Minibinder variants against a DUF4304 domain-containing protein

A phenylalanine in a loop offers its ring to binders of this DUF4304 domain-containing protein from an unclassified Vulcanisaeta, at a site that also spans strands and helices. Every effect on binding described here comes from a computed assessment of a modelled structure, not from an experiment.

Target sequence: MSNQNLTDKVIQQVTQRLIEWGFTNYHTEEYGREKVLIIEFKEDLALYVSVTCEGNECGVDYAIGDENFTIRPECMNELPSVIELLRKINDEIMRVLGQGQ

Starting binder, 92 residues in three helices: SMKKELEETLKDTKERIKTYKEYAKEEEPKGIRELLEMLEKQAEEEYKEVSKLLKRLENGEVSDEEAEKELEEIWKELYSKENIRRRLRRNQ

Predicted complex (target, then binder):
């Protein structure tokens, strides 16, 4: 039986998918019970996936942008691709949590 | 001039608001919709604050140098690390 908490399981599964999808430039940061997956989509455009689970209930939040969480004008044409990746990440999270199959 | 810079900032911000609104209409997952709505809200607040600053500059209430400093403070406040971290931690 796994001792991995649900937050770690979600992040692990998402990162496995990222590798399959060709996104290998990522890391995680922890803030108490919150774990944040940070994906460097391109220079000055990162995606942030925040996961916090307590028991079987999880909160998931997203952010995007540069170090100031702003989408620079030269990056606005990437928005469709960024949103598409976030949708795929969201689908995987819901799959792991048993929602949205 | 700072007048030109503020006008260009307003133009860019207005375009960003329009873009975020368009994507929010098509987005289905809650977390992604909330992200787009937050980005729109931040841009709307920037538009409001920069509009007020432009009026003060046009009325002679601030100099170009003062307006430049105030614009930097507007951006610092709207996009501070503390404001962003609060958003990311709201589920705790």

Initially, the binder's first helix lies against target Met76, Leu79 and Pro80. The second covers target Tyr62 to Ile64 on a strand and Ile83, Leu86 and Arg87 on a helix. The third reaches target Asp61 and the loop phenylalanine, Phe69.

The first candidate changes tyrosine 79 to glycine and isoleucine 84 to leucine in the binder's third helix. Tyr79 grazes target Asn68 and Thr70, while Ile84 rests on Phe69. Predicted affinity increases greatly, and both replacements are kept. The binder shifts: Leu84 has no steady partner, binder Asn83 takes over at Phe69, and binder Arg86 replaces its neighbor Arg87 in hydrogen bonding to the target's Tyr62 backbone. The new seating may explain the gain, but neither replacement can be credited alone.

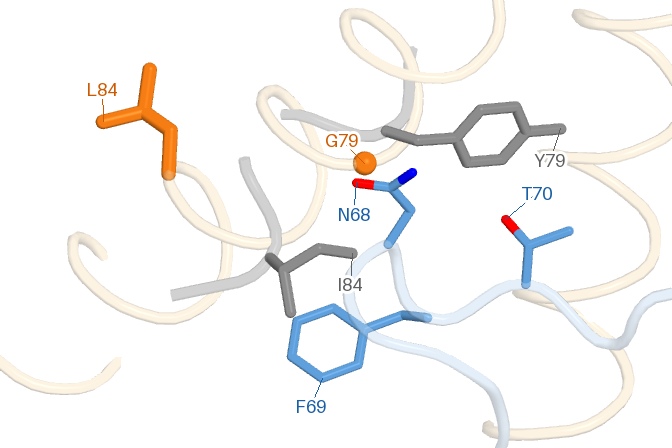
Tyrosine 79 to glycine and isoleucine 84 to leucine near target Asn68, Phe69 and Thr70, with old side chains gray, new ones orange and target residues blue. Dashes in these pictures mark polar contacts in a single prediction; the text counts only contacts that most of the models share.

Next, glutamate 27 to aspartate shortens a binder loop residue that forms a salt bridge with target Arg87. This is predicted to impair binding and is set aside. Asp27 holds no steady contact, perhaps for lack of reach. Binder Glu28 picks up the bridge, but the pose moves and some packing on target Met76, Phe69 and Ala63 is lost.

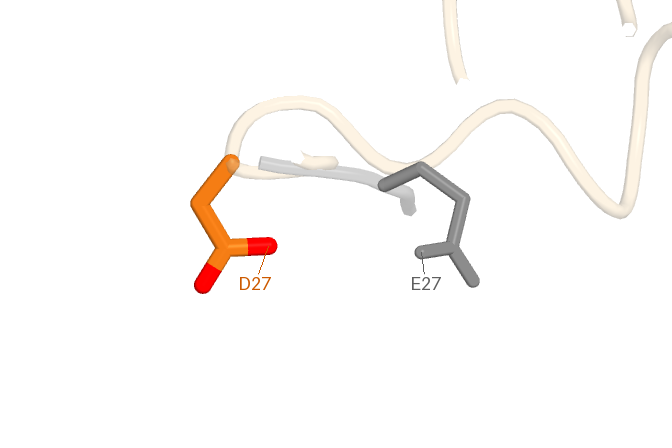
Glutamate 27 to aspartate, with the old binder laid onto the new pose.

In the binder's first helix, arginine 16 to glutamine alters a residue lying against target Met76. The candidate is expected to be a stronger binder and becomes the best design so far. Gln16 keeps that packing and adds a hydrogen bond to the backbone of target Ile71, which plausibly anchors the helix. Binder Glu26 and Glu28 now pair with target Arg87 in place of Glu27.

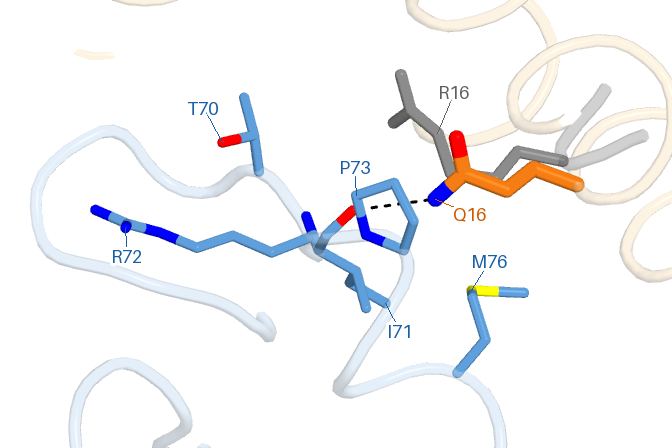
Arginine 16 to glutamine, beside target Ile71, Arg72, Pro73 and Met76.

Another candidate combines aspartate 12 to arginine with arginine 86 to lysine. Binder Asp12 touches target Pro73, while Arg86 bridges to target Asp61, bonds to the Tyr62 backbone and lies against Ala63 and Phe69. Predicted affinity decreases sharply, and the pair is dropped. Arg12 still touches Pro73, whereas Lys86 has no lasting contact, though this comparison cannot apportion the loss.

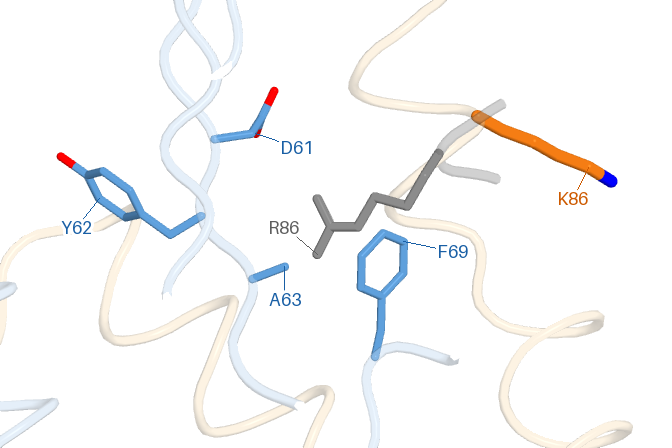
Arginine 86 to lysine, with target Asp61, Tyr62, Ala63 and Phe69.

Arginine 86 to lysine is then made alone, at the same contacts with the target's strand and Phe69. It is predicted to be neutral and is not adopted. Lys86 again disengages, but binder Leu84 and Arg85 settle against Phe69, possibly compensating. The preceding loss therefore points to Arg12, alone or in combination with Lys86.

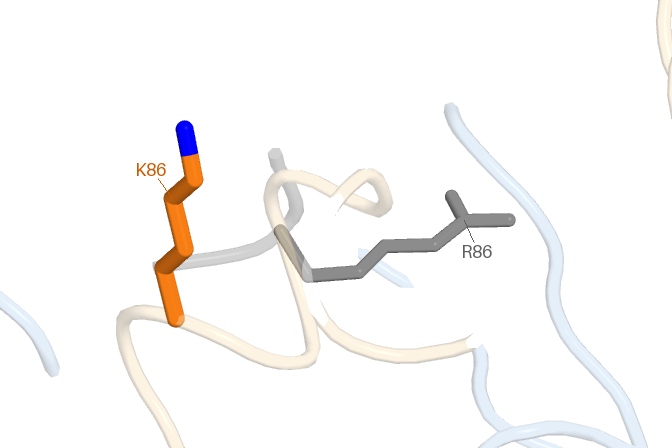
Arginine 86 to lysine alone, with the old binder overlaid on the new pose.

Tyrosine 23 to alanine comes with arginine 90 to histidine. Binder Tyr23, in the first helix, covers target Leu79 and Ile83, while Arg90 only brushes target Tyr31, Glu34 and Phe69. The pair is predicted to diminish binding greatly and is discarded. In the shifted pose, Ala23 just reaches target Arg87, His90 has no steady partner, and binder Thr19 and Tyr20 leave Met76. Removing a broad ring from a hydrophobic surface is a likely contributor.

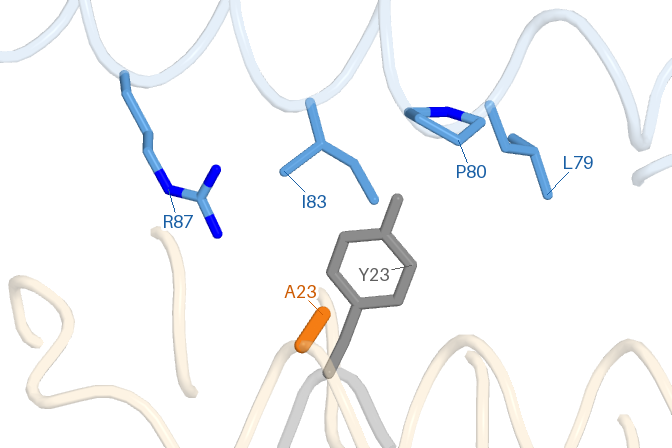
Tyrosine 23 to alanine, facing target Leu79, Pro80, Ile83 and Arg87.

The next pairing is isoleucine 32 to tyrosine and arginine 90 to lysine. Ile32, in the binder's second helix, nestles among target Tyr62, Leu86 and Arg87, while Arg90 is peripheral. This candidate is expected to be a much weaker binder and is not kept. It has no reliable modelled placement, so crowding by the larger ring is only a possibility.

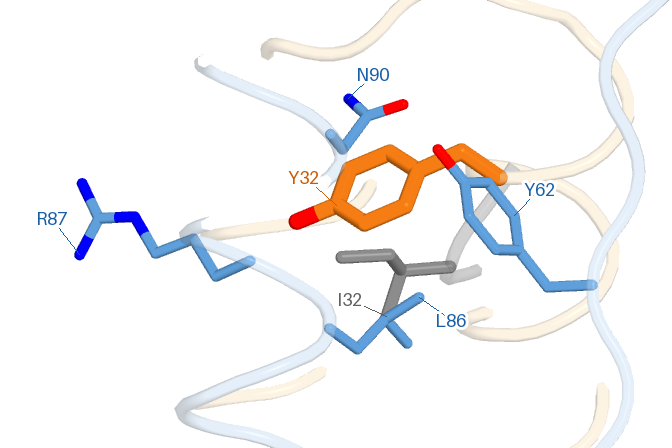
Isoleucine 32 to tyrosine, with target Tyr62, Leu86, Arg87 and Asn90.

Tyrosine 23 to glutamate and isoleucine 32 to methionine change the binder's contacts with target Leu79 and Ile83 and with Tyr62, Leu86 and Arg87, respectively. Together they are predicted to be strongly deleterious, and neither is retained. Again the pose is uncertain. A charge against hydrophobic residues and a flexible chain in place of a branched one could each be costly.

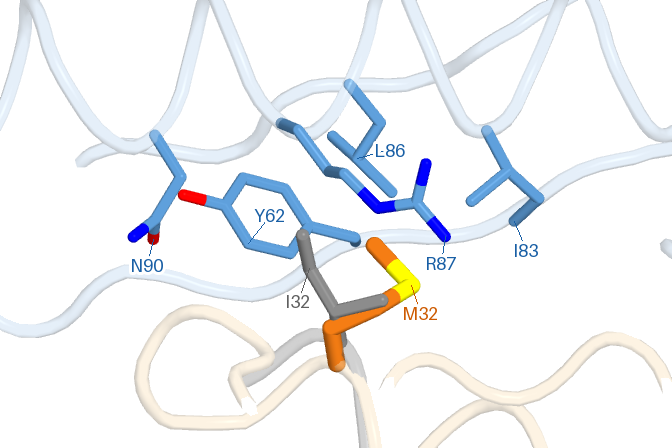
Isoleucine 32 to methionine, laid onto the earlier design's pose near target Tyr62, Ile83 and Leu86.

Tyrosine 23 to arginine is tried with proline 29 to histidine. The binder's tyrosine lies on target Leu79 and Ile83, and its loop proline on Asn90. Predicted affinity decreases steeply, so the best design so far stands. His29 gains a hydrogen bond to Asn90, but Arg23 hardly reaches Ile83, the binder moves, and both bridges to target Arg87 break. Lost ring packing and added positive charge near Arg87 may outweigh the new bond.

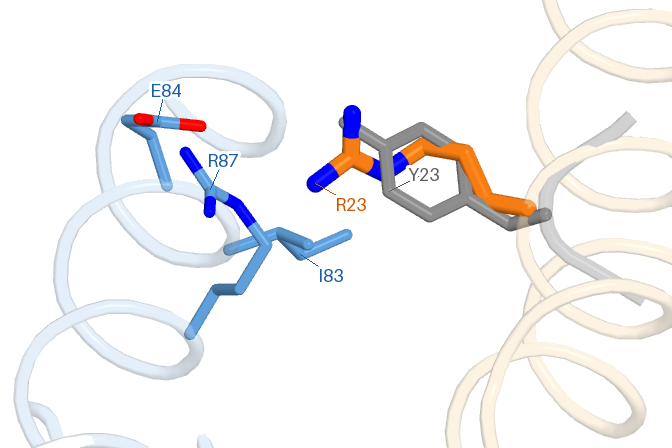
Tyrosine 23 to arginine near target Ile83, Glu84 and Arg87, with the old binder laid onto the new pose.

In the binder's third helix, arginine 89 to lysine replaces a residue that both packs and forms a salt bridge with target Asp61. Predicted affinity is essentially unchanged, and arginine stays. Lys89 preserves the bridge without the packing, suggesting that charge is the useful feature here.

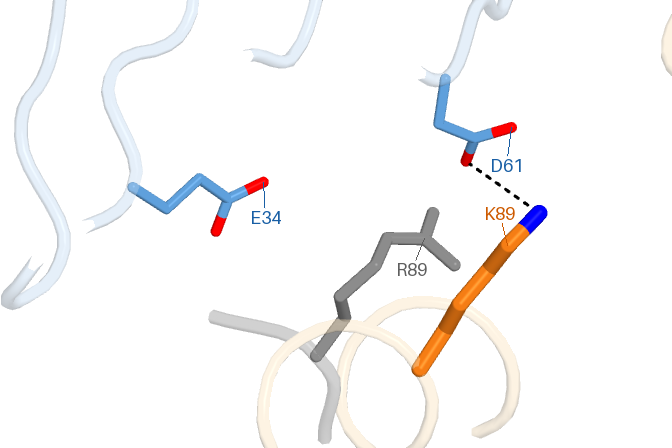
Arginine 89 to lysine, beside target Glu34 and Asp61.

Isoleucine 32 to valine trims one carbon from the binder side chain among target Tyr62, Leu86 and Arg87. The replacement is predicted to diminish binding and is rejected. Val32 reaches only Leu86, and binder Pro29 leaves target Asn90. Isoleucine's extra length apparently lets it span the gap between the target's strand and helix.

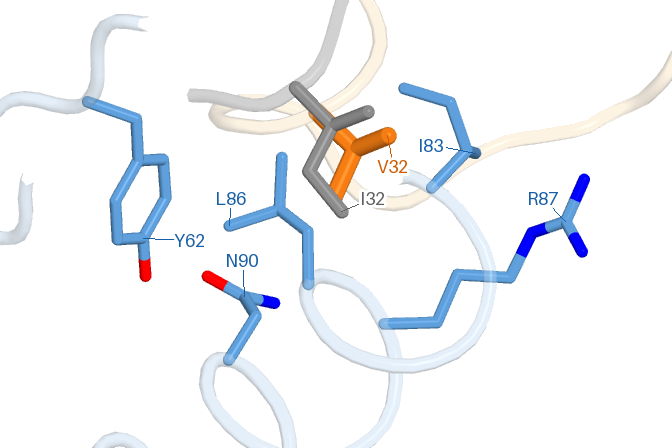
Isoleucine 32 to valine, among target Tyr62, Ile83, Leu86 and Arg87.

Arginine 86 to alanine and arginine 89 to phenylalanine replace both binder partners of target Asp61. The combination is predicted to be deleterious and goes no further. The pose shifts, with Ala86 making no steady contact and Phe89 lying on target Tyr31. Lost charge pairing may contribute, although both bridges also vanish in the neutral Lys86 candidate, which does keep the positive charges.

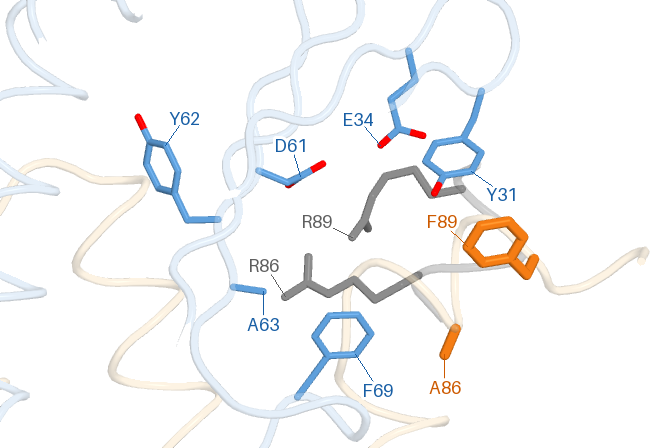
Arginine 86 to alanine and arginine 89 to phenylalanine, with target Tyr31, Asp61, Tyr62 and Phe69.

Tyrosine 23 to tryptophan and glutamate 26 to aspartate both fall in the binder's first helix, where Tyr23 meets target Leu79 and Ile83 and Glu26 pairs with Arg87. They are predicted to impair binding severely and are left behind. Trp23 keeps the packing and adds target Pro80, but Asp26 loses the bridge, Gln16 its backbone bond, and Thr19 and Tyr20 their hold on target Met76. Either the bulkier ring or the shorter acid could unsettle the helix.

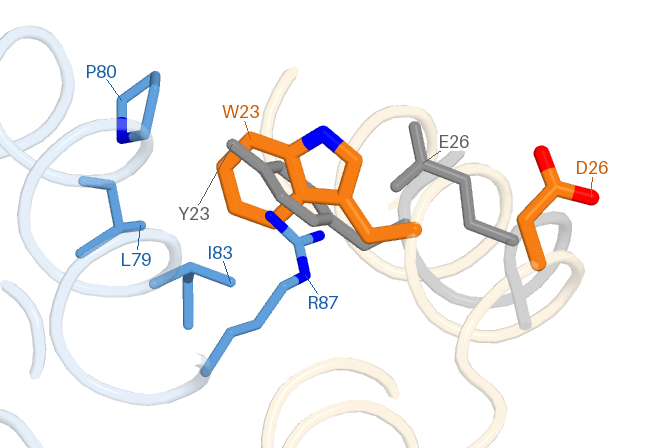
Tyrosine 23 to tryptophan and glutamate 26 to aspartate, opposite target Leu79, Pro80, Ile83 and Arg87.

Glutamate 28 to lysine reverses the charge of a binder loop residue paired with target Arg87. Predicted affinity decreases greatly, and glutamate is retained. No dependable pose emerges, but exchanging attraction to Arg87 for repulsion is a reasonable explanation.

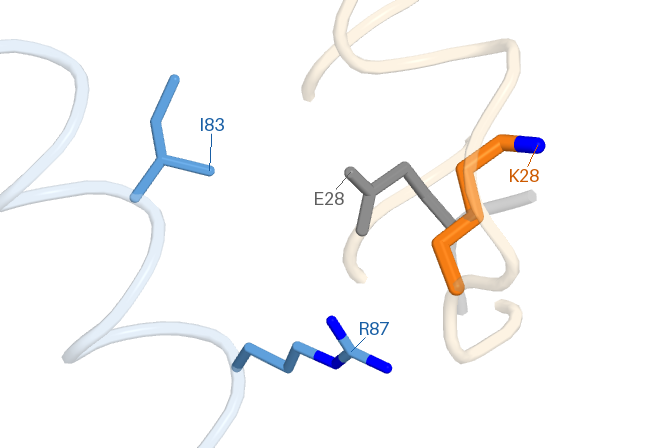
Glutamate 28 to lysine, with target Ile83 and Arg87.

Tyrosine 20 to arginine accompanies arginine 89 to lysine. Binder Tyr20 rests on target Met76 and Leu79, and Arg89 pairs with Asp61. A far weaker binder is expected, and the pair is not carried forward. Arg20 only skims target Ile71 and Leu79, Lys89 loses Asp61, and binder Gln16 gives up its backbone bond as the pose moves. Since Lys89 alone is predicted to be neutral, losing the ring at position 20 is the likelier cause.

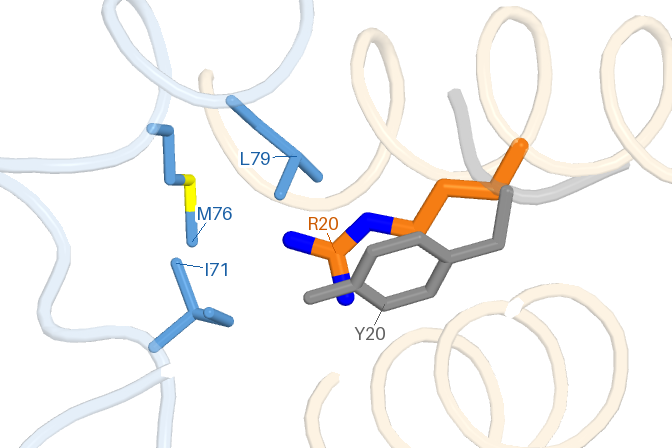
Tyrosine 20 to arginine, near target Ile71, Met76 and Leu79.

Proline 29 to valine changes the binder loop residue touching target Asn90. It is predicted to boost binding and is kept. Val29 holds the same contact, while binder Glu27 takes over target Arg87 from Glu26 and Glu28, Ile32 gains target Ile83, and Tyr23 trades Ile83 for Pro80. Releasing proline's backbone constraint may let the loop and its neighbors fit more comfortably.

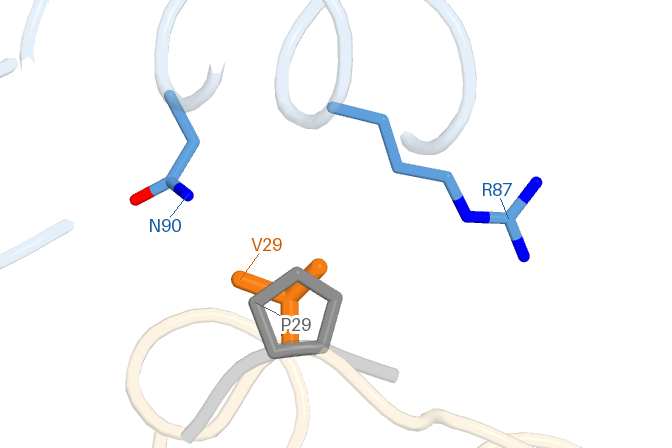
Proline 29 to valine, beside target Arg87 and Asn90.

That candidate is the best overall, carrying Gln16, Val29, Gly79 and Leu84. Its interface is modelled with confidence, and its predicted affinity is far above that of the start.

Final sequence: SMKKELEETLKDTKEQIKTYKEYAKEEEVKGIRELLEMLEKQAEEEYKEVSKLLKRLENGEVSDEEAEKELEEIWKELGSKENLRRRLRRNQ

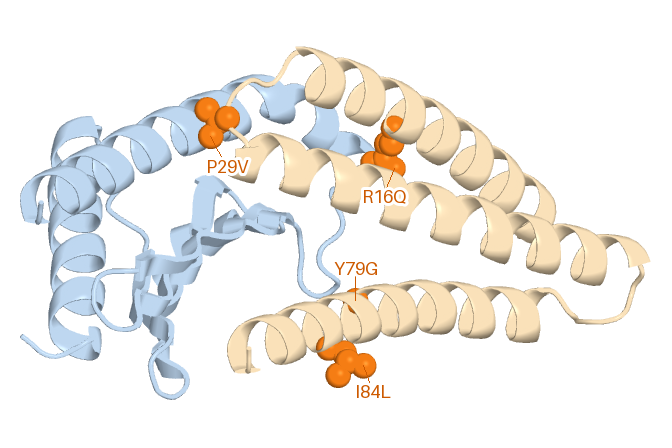
The final complex, with the target pale blue, the binder pale orange and side chains that differ from the start as orange spheres.

The predictions favor a closely fitted hydrophobic center. Binder Ile32 sits among target Tyr62, Ile83, Leu86 and Arg87, supported by Leu35, Leu36 and Leu39, which are never varied. Binder Tyr20 and Tyr23 cover the patch around target Met76, Leu79 and Pro80. Valine appears too small at 32, and every other replacement at 20, 23 or 32 fares poorly, though always alongside a second change.

Around that center, they favor glutamine at binder position 16 for the target's Ile71 backbone, valine at 29 against target Asn90, and glutamates at 26 to 28 facing target Arg87. Shortening the acid at 27 or reversing the charge at 28 is best avoided, as probably is arginine at 12. In the third helix, Gly79 and Leu84 are favored as a pair, and the final model has binder Glu82 and Asn83 on target Phe69, with Arg89 and Arg90 bridging to target Asp61 and Glu34. Lysine is tolerated at either 86 or 89, but the predictions favor keeping positive charge there over making both positions nonpolar.